# Mutating an antibody against a YafQ family toxin

The surface this antibody Fv covers on its target, a YafQ family toxin from a type II toxin-antitoxin system, spans the N-terminal strand and neighboring helices and strands. It mixes aromatic and aliphatic side chains with charged ones.

Target: MLKIEYQGQFKKDYKLALKRGCNPELLTEVISMLANEQELPEKYRDHNLMNSRSYKNARECHIQPDWLLIYQTNKDILTLKLLRTGSHSDLF

Starting antibody: VH: QVQLVQSGAEVKKPGASVKVSCKASGYTEGDPDMNWVRQAPGQGLEWMGDIHGLFNVAQYDKKFQGRVTMTRDTSISTAYMELSRLRSDDTAVYYCARQEGDDYLYTSLDVWGQGTTVTVSS VL: DIQMTQSPSFLSASVGDRVTITCRASQGNSNQFAWYQQKPEKAPKRLIYAASNLKSGVPSRFSGSGSGTEFTLTISSLQPEDFATYYCQQGYKGLFTFGQGTKLEIK

Computed backbone of the complex, before any changes:
């Protein structure tokens, strides 16, 4: 399993999502699949953020239609890095 | 200072399950992972697995895969380890342990609980 | 899977002696090594993390060194309170492995 890491901004994003009534189990399910290097089901619309100036070498998936997870994987150090989570308007 | 306080000693029969709790008290910065380590009488330390500090995402050593479940309840700062289908060789002291603070780049165990003795006997 | 071999398994020494304990990993190239001290009926205490960093409050007579697959713990002048069992530990791919222990007893 990849080591799950995050920095202070992701923790703030996560706390805000909880205050807004987001179900943390939905996010945890996706994080678990990513940490086990499982391919996400199509409904999560997982894709590269190839042209993002803000999120270089990152991927985006949809926990729900307007609940995003922005993350990176680094296979050299076996790490899943959680960058941001929240709505499109909060993140972009 | 953070203290980890574990639930009390347990005596179980083979085939039963045991659930050990570990409550963090005191101030800590961050949400470090909680690790579980056991020690059979006269034996060394054996890492069993961990539960992520922020999520209910756990990983287990392959020796325990399929018999152990690690969870946490962040609302009461408590982690749990449940071991099922107990055998006599599961008799051990079970520790919870974690690092102090947010230095997750150094994977080591700074703060330890007092240990919970689980005895599995017929 | 990483196996950790700690040597010696048992060491008898006198107060004031310099002692060295060695831990070898079967593979891996991580400096995610730690050393623990455990006294009878007590939980382990971390002495050293990241191979060579002393934990705050640990006496300076303890030192750690090494890289790659071989790591050492040195006690420069053994004190009466240092008689205990010592364990090395490596983290790799988010997994932890302990050495089998070294029991250090008074001669």
């Amino acid at each position: 399993m990849l080591k799950i890491e995050y920095q202070g901004q992701f923790k703030k994003d996560y706390k805000l999502a909880l205050k807004r009534g987001c179900n943390p189990e939905l996010l945890t399910e996706v994080i678990s699949m990513l940490a086990n290097e499982q391919e996400l089901p199509e409904k999560y619309r997982d894709h590269n953020l190839m042209n993002s100036r803000s999120y270089k070498n990152a991927r985006e998936c949809h926990i729900q239609p307007d609940w995003l997870l922005i993350y990176q994987t680094n296979k050299d150090i076996l790490t899943l890095k959680l960058l941001r989570t929240g709505s499109h308007s909060d993140l972009f | 200072q953070v203290q980890l306080v574990q639930s009390g000693a347990e005596v179980k029969k083979p085939g039963a399950s045991v659930k050990v709790s570990c409550k963090a008290s005191g101030y800590t910065e961050g949400d470090p992972d909680m690790n579980w380590v056991r020690q059979a009488p006269g034996q060394g330390l054996e890492w069993m697995g961990d539960i992520h500090g922020l999520f209910n995402v756990a990983q287990y050593d392959k020796k325990f895969q399929g018999r152990v479940t690690m969870t946490r309840d962040t609302s009461i700062s408590t982690a749990y380890m449940e071991l099922s289908r107990l055998r006599s060789d599961d008799t051990a002291v079970y520790y919870c342990a974690r690092q102090e603070g947010d230095d997750y780049l150094y994977t080591s165990l700074d703060v330890w609980g007092q240990g919970t003795t689980v005895t599995v006997s017929s | 899977d990483i196996q950790m071999t700690q040597s010696p398994s048992f060491l008898s020494a006198s107060v004031g002696d310099r002692v060295t304990i060695t831990c070898r990993a079967s593979q891996g190239n991580s400096n995610q090594f730690a050393w623990y001290q455990q006294k009878p009926e007590k939980a382990p205490k971390r002495l050293i993390y990241a191979a060579s960093n002393l934990k705050s409050g640990v006496p300076s007579r303890f030192s750690g060194s090494g890289s790659g697959t071989e790591f050492t713990l040195t006690i420069s002048s053994l004190q009466p309170e240092d008689f205990a069992t010592y364990y090395c530990q490596q983290g790799y791919k988010g997994l932890f492995t302990f050495g089998q222990g070294t029991k250090l007893e008074i001669k």

All structures and binding effects described here are predicted by computation, not measured in a laboratory. Numbering runs sequentially along each chain. Each design is built from and compared with the best design so far, initially the starting antibody.

## Heavy-chain Asn56→Val + Val57→Tyr + Gln59→Trp

Heavy-chain Asn56, Val57 and Gln59 lie in the CDR-H2 loop. Asn56 grazes target Thr28, Val57 rests against target Met1, Ile4 and Ser32, and Gln59 also meets Met1. The modelled interface deteriorates sharply. No reliable pose emerges, so new contacts are unknown, but two added aromatics may crowd the site.

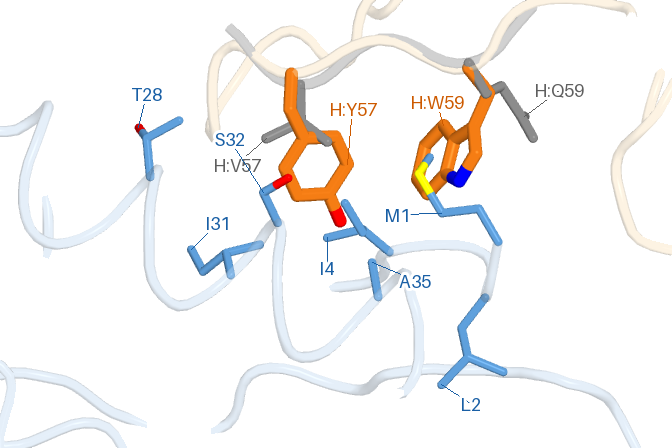
Heavy-chain Val57→Tyr + Gln59→Trp overlaid on the earlier pose, with old side chains gray, new ones orange, and target residues, including Met1, Ile4 and Ser32, blue. These views use one predicted model apiece and draw its polar contacts as dashes; a bond that most other predictions lack is treated as absent in the text.

## Heavy-chain Gly30→Thr + His52→Gln

Heavy-chain Gly30 makes no lasting contact, while His52 hydrogen-bonds to the target's Ile4 backbone and lies against its Ile4 and Tyr6. This is a far poorer predicted binder, with no dependable pose. Losing either histidine's flat ring or glycine's flexibility could be responsible.

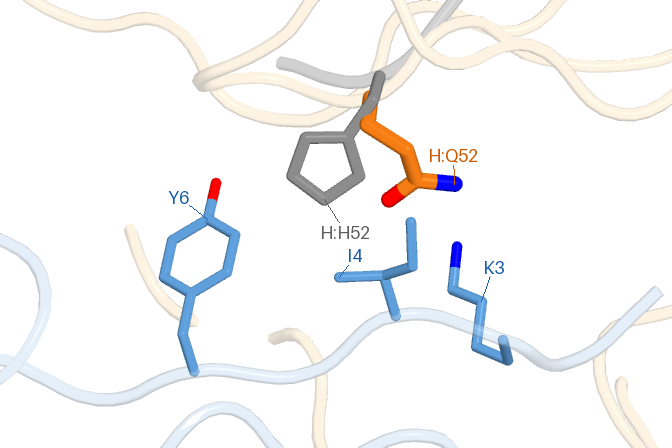
Heavy-chain His52→Gln beside target Lys3, Ile4 and Tyr6.

## Heavy-chain Asp31→Asn + Leu54→Gln

Heavy-chain Asp31, in CDR-H1, forms a salt bridge with target Lys11, and Leu54 leans on target Tyr6 and Tyr14. The pair is predicted to destabilize the complex. Placement is uncertain, but giving up charge and hydrophobic surface together may be costly here.

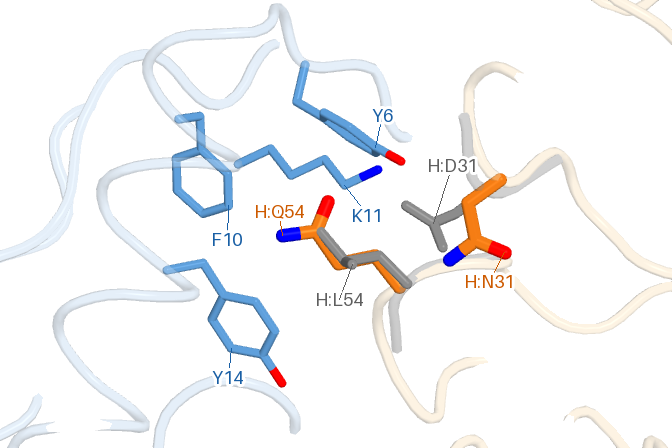
Heavy-chain Asp31→Asn + Leu54→Gln overlaid on the earlier pose, near target Tyr6, Lys11 and Tyr14.

## Heavy-chain Asp31→Gln + Asn56→His

A longer, neutral side chain replaces the aspartate paired with target Lys11, and a ring replaces the asparagine brushing target Thr28. Predicted binding is much poorer. Without a trustworthy pose, lost charge and added bulk remain equally plausible causes.

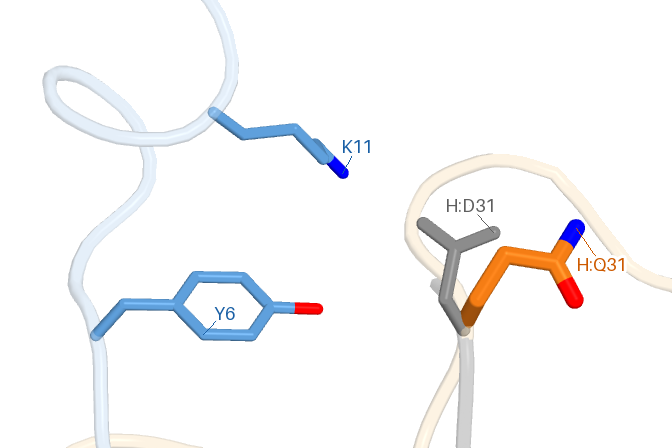
Heavy-chain Asp31→Gln beside target Tyr6 and Lys11.

## Heavy-chain Gln59→Tyr + Tyr104→Asp + light-chain Lys93→Asp

Heavy-chain Gln59 touches target Met1, Tyr104 in CDR-H3 covers target Lys3 and Glu5, and light-chain Lys93 meets target Leu78. The modelled interface deteriorates severely, leaving the geometry unresolved. New carboxylates may be unwelcome beside acidic Glu5 and nonpolar Leu78.

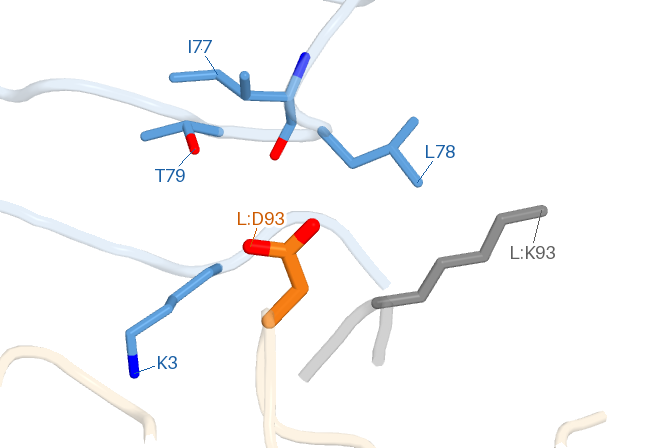
Light-chain Lys93→Asp overlaid on the earlier pose, near target Lys3 and Leu78.

## Heavy-chain Leu54→Trp + Gln59→Trp

Tryptophans replace the leucine against target Tyr6 and Tyr14 and the glutamine against target Met1. They are predicted to destabilize the complex greatly. No clear pose results; the large rings may simply not fit.

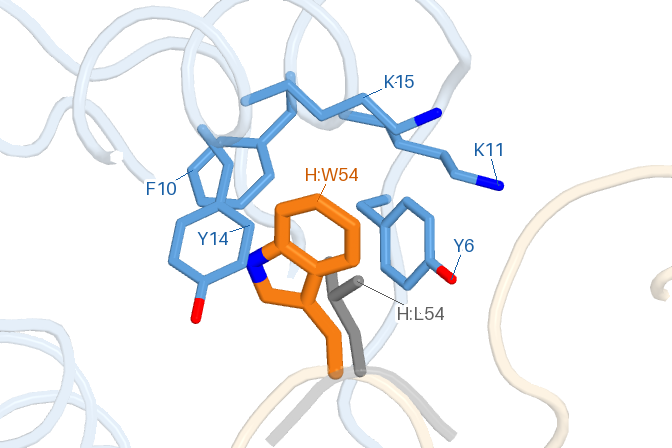
Heavy-chain Leu54→Trp overlaid on the earlier pose, near target Tyr6, Phe10 and Tyr14.

## Heavy-chain Asp31→Asn + Leu54→Lys

The aspartate facing target Lys11 becomes neutral, and the leucine on target Tyr6 and Tyr14 becomes positive. The result is a much poorer predicted binder that cannot be placed reliably. Repulsion from Lys11 is one possibility.

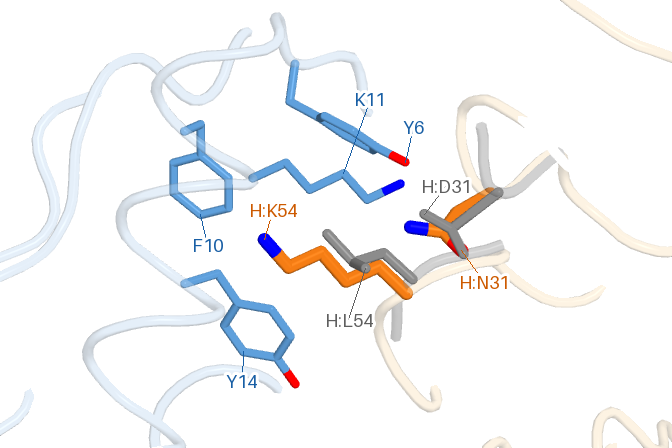
Heavy-chain Asp31→Asn + Leu54→Lys overlaid on the earlier pose, near target Lys11 and Tyr14.

## Heavy-chain Asp31→Asn + light-chain Lys93→Thr

These mutations neutralize the partner of target Lys11 and shorten the side chain reaching target Leu78. The modelled interface deteriorates. Both contacts may suffer, though the pose is too uncertain to tell.

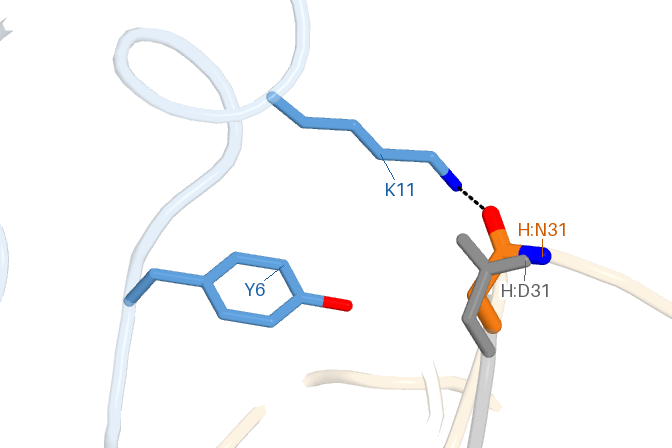
Heavy-chain Asp31→Asn beside target Tyr6 and Lys11.

## Heavy-chain Leu54→Met + Gln59→Ile + Thr107→Arg

Heavy-chain Leu54 contacts target Tyr6 and Tyr14, Gln59 contacts target Met1, and Thr107 has no regular partner. Together, the mutations are predicted to be strongly destabilizing. No credible pose is available to explain why.

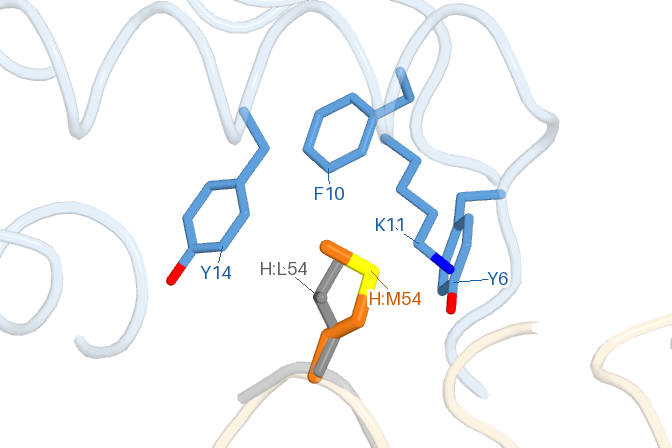
Heavy-chain Leu54→Met beside target Tyr6 and Tyr14.

## Heavy-chain His52→Gln + Ala58→Thr + Tyr104→Arg

Heavy-chain His52 engages target Ile4 and Tyr6, Ala58 skims target Met1, and Tyr104 lies over target Lys3 and Glu5. This design is a poorer predicted binder, its placement unsettled. A second setback involving His52→Gln suggests, without isolating it, that the ring matters.

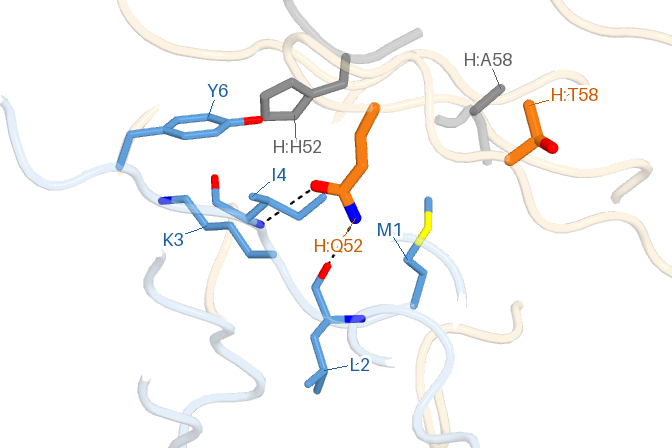
Heavy-chain His52→Gln + Ala58→Thr near target Met1, Ile4 and Tyr6.

## Heavy-chain Asp33→Tyr + Ala58→Pro + light-chain Phe96→Tyr

Heavy-chain Asp33 only brushes target Lys3, Ala58 grazes target Met1, and light-chain Phe96 lacks a consistent contact. The modelled interface improves, and all three mutations carry forward.

Heavy-chain Tyr33 lies against target Lys3 and hydrogen-bonds to the target's Ile4 backbone, while the other two replacements add no contacts. Heavy-chain His52 loses its own bond to that backbone, and Tyr104 leaves target Glu5. Tyr33 plausibly helps by offering both a ring for lysine's hydrocarbon stem and a hydrogen-bonding hydroxyl, but it is not tested alone.

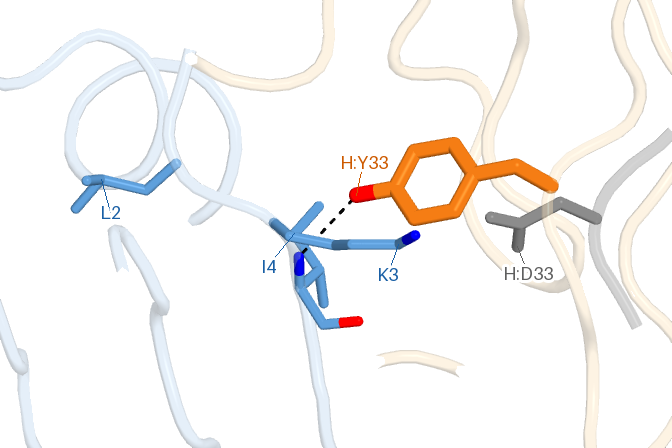
Heavy-chain Asp33→Tyr beside target Leu2, Lys3 and Ile4.

## Heavy-chain Asp31→Asn + Tyr33→Gln + Gln99→Arg

Heavy-chain Asp31 now bonds with target Tyr6 as well as Lys11, Tyr33 holds target Lys3 and Ile4, and Gln99 has no stable partner. Predicted binding is far poorer, with no convincing pose. Removing the ring or adding positive charge near Lys3 could contribute.

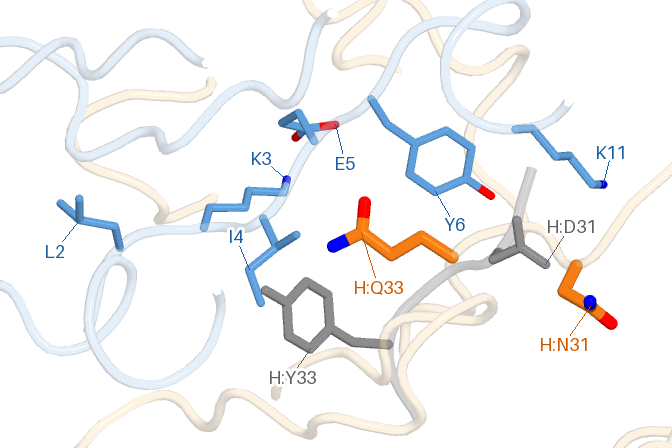
Heavy-chain Asp31→Asn + Tyr33→Gln near target Lys3, Ile4, Tyr6 and Lys11.

## Heavy-chain Asp31→Asn + Tyr33→Glu + light-chain Asn29→Ile

The heavy-chain mutations again alter the partners of target Tyr6, Lys11, Lys3 and Ile4; light-chain Asn29 makes no sustained contact. The modelled interface deteriorates badly. Although the geometry is unknown, glutamate's possible attraction to Lys3 may be no substitute for aromatic packing.

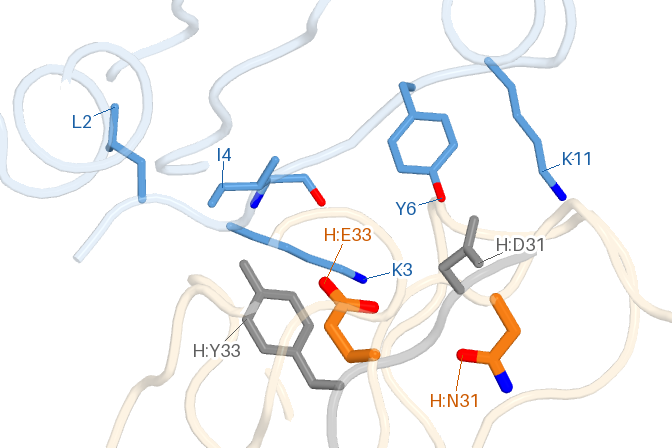
Heavy-chain Asp31→Asn + Tyr33→Glu near target Lys3, Ile4 and Lys11.

## Heavy-chain Asp31→Asn + Tyr104→Arg

Heavy-chain Asp31 bonds with target Tyr6 and Lys11, whereas Tyr104 now just skims target Lys3. Predicted binding is essentially unchanged, and neither mutation is kept.

Neither new residue holds a contact, but heavy-chain His52 regains its bond to the target's Ile4 backbone and heavy-chain Phe55 reaches target Leu27. These gains may offset the losses, so the salt bridge appears dispensable in this setting.

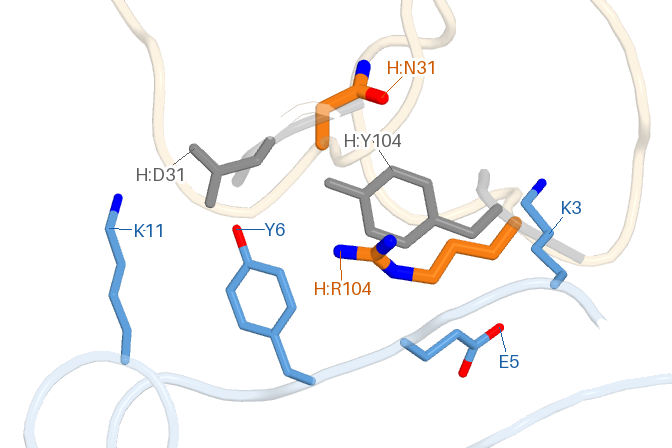
Heavy-chain Asp31→Asn + Tyr104→Arg with target Lys3, Glu5, Tyr6 and Lys11.

## Heavy-chain Leu54→Val + Gln59→Leu

The side chain on target Tyr6 and Tyr14 shortens, and the one on target Met1 loses its amide. A large destabilization is predicted, without a definite pose. Valine may lack reach, or glutamine's polarity may matter.

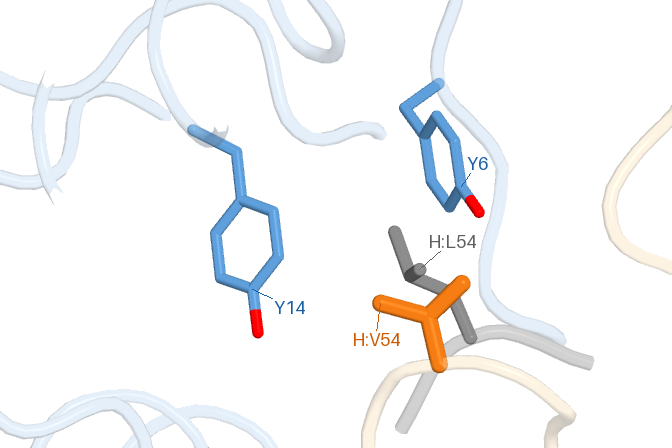
Heavy-chain Leu54→Val beside target Tyr6 and Tyr14.

## Heavy-chain Val57→Ile + Asp103→Gly

Heavy-chain Val57 sits among target Met1, Ile4 and Ser32, while Asp103 has no persistent contact. The pair is predicted to stabilize the complex, giving a new best design so far.

Ile57 keeps valine's contacts and adds target Thr28 and Ile31, and heavy-chain His52 recovers its backbone hydrogen bond. One extra carbon probably fills space against the helix, though Gly103 could also help by changing its loop's shape.

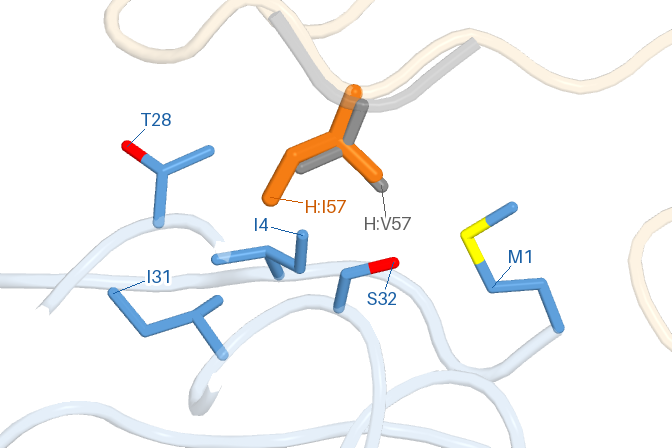
Heavy-chain Val57→Ile among target Met1, Ile4, Thr28, Ile31 and Ser32.

## Heavy-chain Phe55→Asn + Tyr104→Leu

Heavy-chain Phe55 nestles among target Phe10, Tyr14, Leu27, Ile31 and Leu82, and Tyr104 currently touches target Glu5. This is a far poorer predicted binder. Its pose is indeterminate, but a small polar asparagine would probably leave that hydrophobic pocket unfilled.

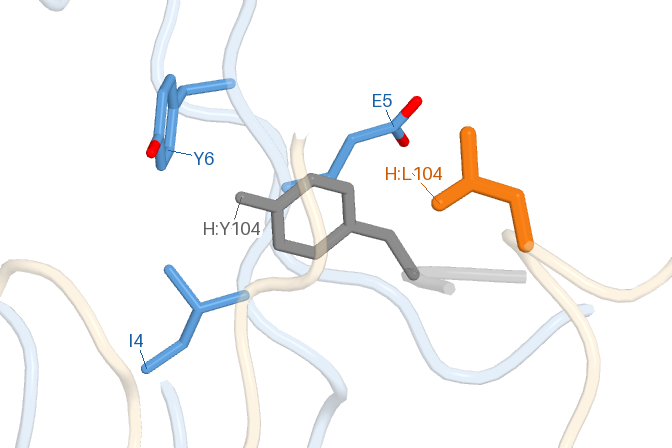
Heavy-chain Tyr104→Leu overlaid on the earlier pose, near target Ile4, Glu5 and Tyr6.

## Heavy-chain Leu54→Gln + Asp102→Thr

Heavy-chain Leu54 still leans on target Tyr6 and Tyr14, while Asp102 lacks a regular partner. The modelled interface improves, and both mutations are kept.

Gln54 retains only the Tyr14 contact, and Thr102 grazes target Glu5. Heavy-chain Phe55 gains target Tyr6 but loses Leu82, and heavy-chain His52's backbone bond disappears again. These contacts do not clearly explain the gain. Removing negative charge near Glu5 may help, and since Leu54→Gln also appears in a poorer design, its value may depend on context.

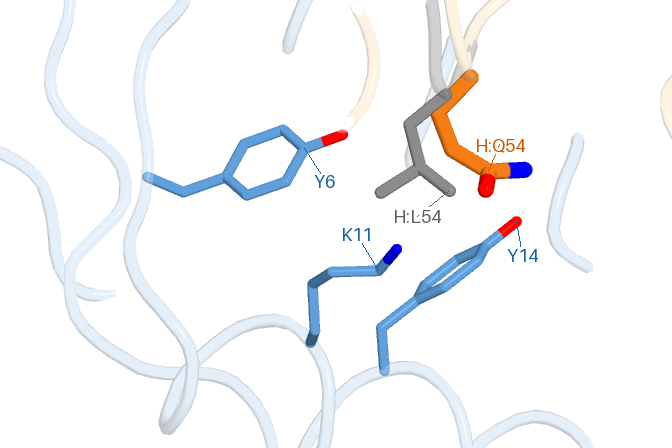
Heavy-chain Leu54→Gln beside target Tyr6, Lys11 and Tyr14.

## What this target wants from a binder

That last design is the best overall, a far better predicted binder than the starting antibody. It carries heavy-chain Asp33→Tyr + Leu54→Gln + Val57→Ile + Ala58→Pro + Asp102→Thr + Asp103→Gly + light-chain Phe96→Tyr.

Final antibody: VH: QVQLVQSGAEVKKPGASVKVSCKASGYTEGDPYMNWVRQAPGQGLEWMGDIHGQFNIPQYDKKFQGRVTMTRDTSISTAYMELSRLRSDDTAVYYCARQEGTGYLYTSLDVWGQGTTVTVSS VL: DIQMTQSPSFLSASVGDRVTITCRASQGNSNQFAWYQQKPEKAPKRLIYAASNLKSGVPSRFSGSGSGTEFTLTISSLQPEDFATYYCQQGYKGLYTFGQGTKLEIK

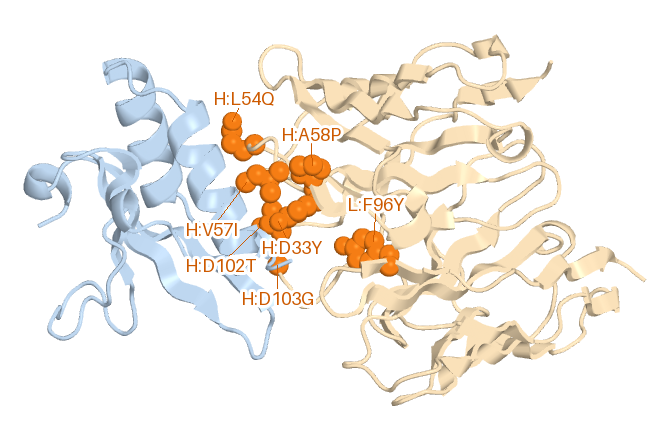
The final complex, with the target pale blue, the antibody pale orange and side chains that differ from the start as orange spheres.

The predictions favor a hydrophobic center on CDR-H2: aromatic heavy-chain Phe55 against target Tyr6, Phe10, Tyr14 and Ile31, and aliphatic heavy-chain Ile57 between the target's N-terminus and its Thr28 to Ser32 stretch. Along the first strand they favor rings, with heavy-chain His52 on target Ile4 and Tyr6, and heavy-chain Tyr33 covering target Lys3 while bonding to the Ile4 backbone.

Polar residues complete the modelled interface. Heavy-chain Asp31 pairs with target Lys11, heavy-chain Gln54 and Gln59 rest on target Tyr14 and Met1 respectively, and light-chain Lys93 meets target Leu78. In the final model, heavy-chain Gln99 and light-chain Tyr96 also hydrogen-bond to target Lys3.

Because mutations always come in groups, rules for single positions remain inferences. On the heavy chain, the predictions argue against removing the rings at 33, 52 and 55, placing large aromatics at 54 or 57, putting lysine at 54, or replacing Gln59. They favor modest gains in packing and fewer acidic side chains that lack a firm partner.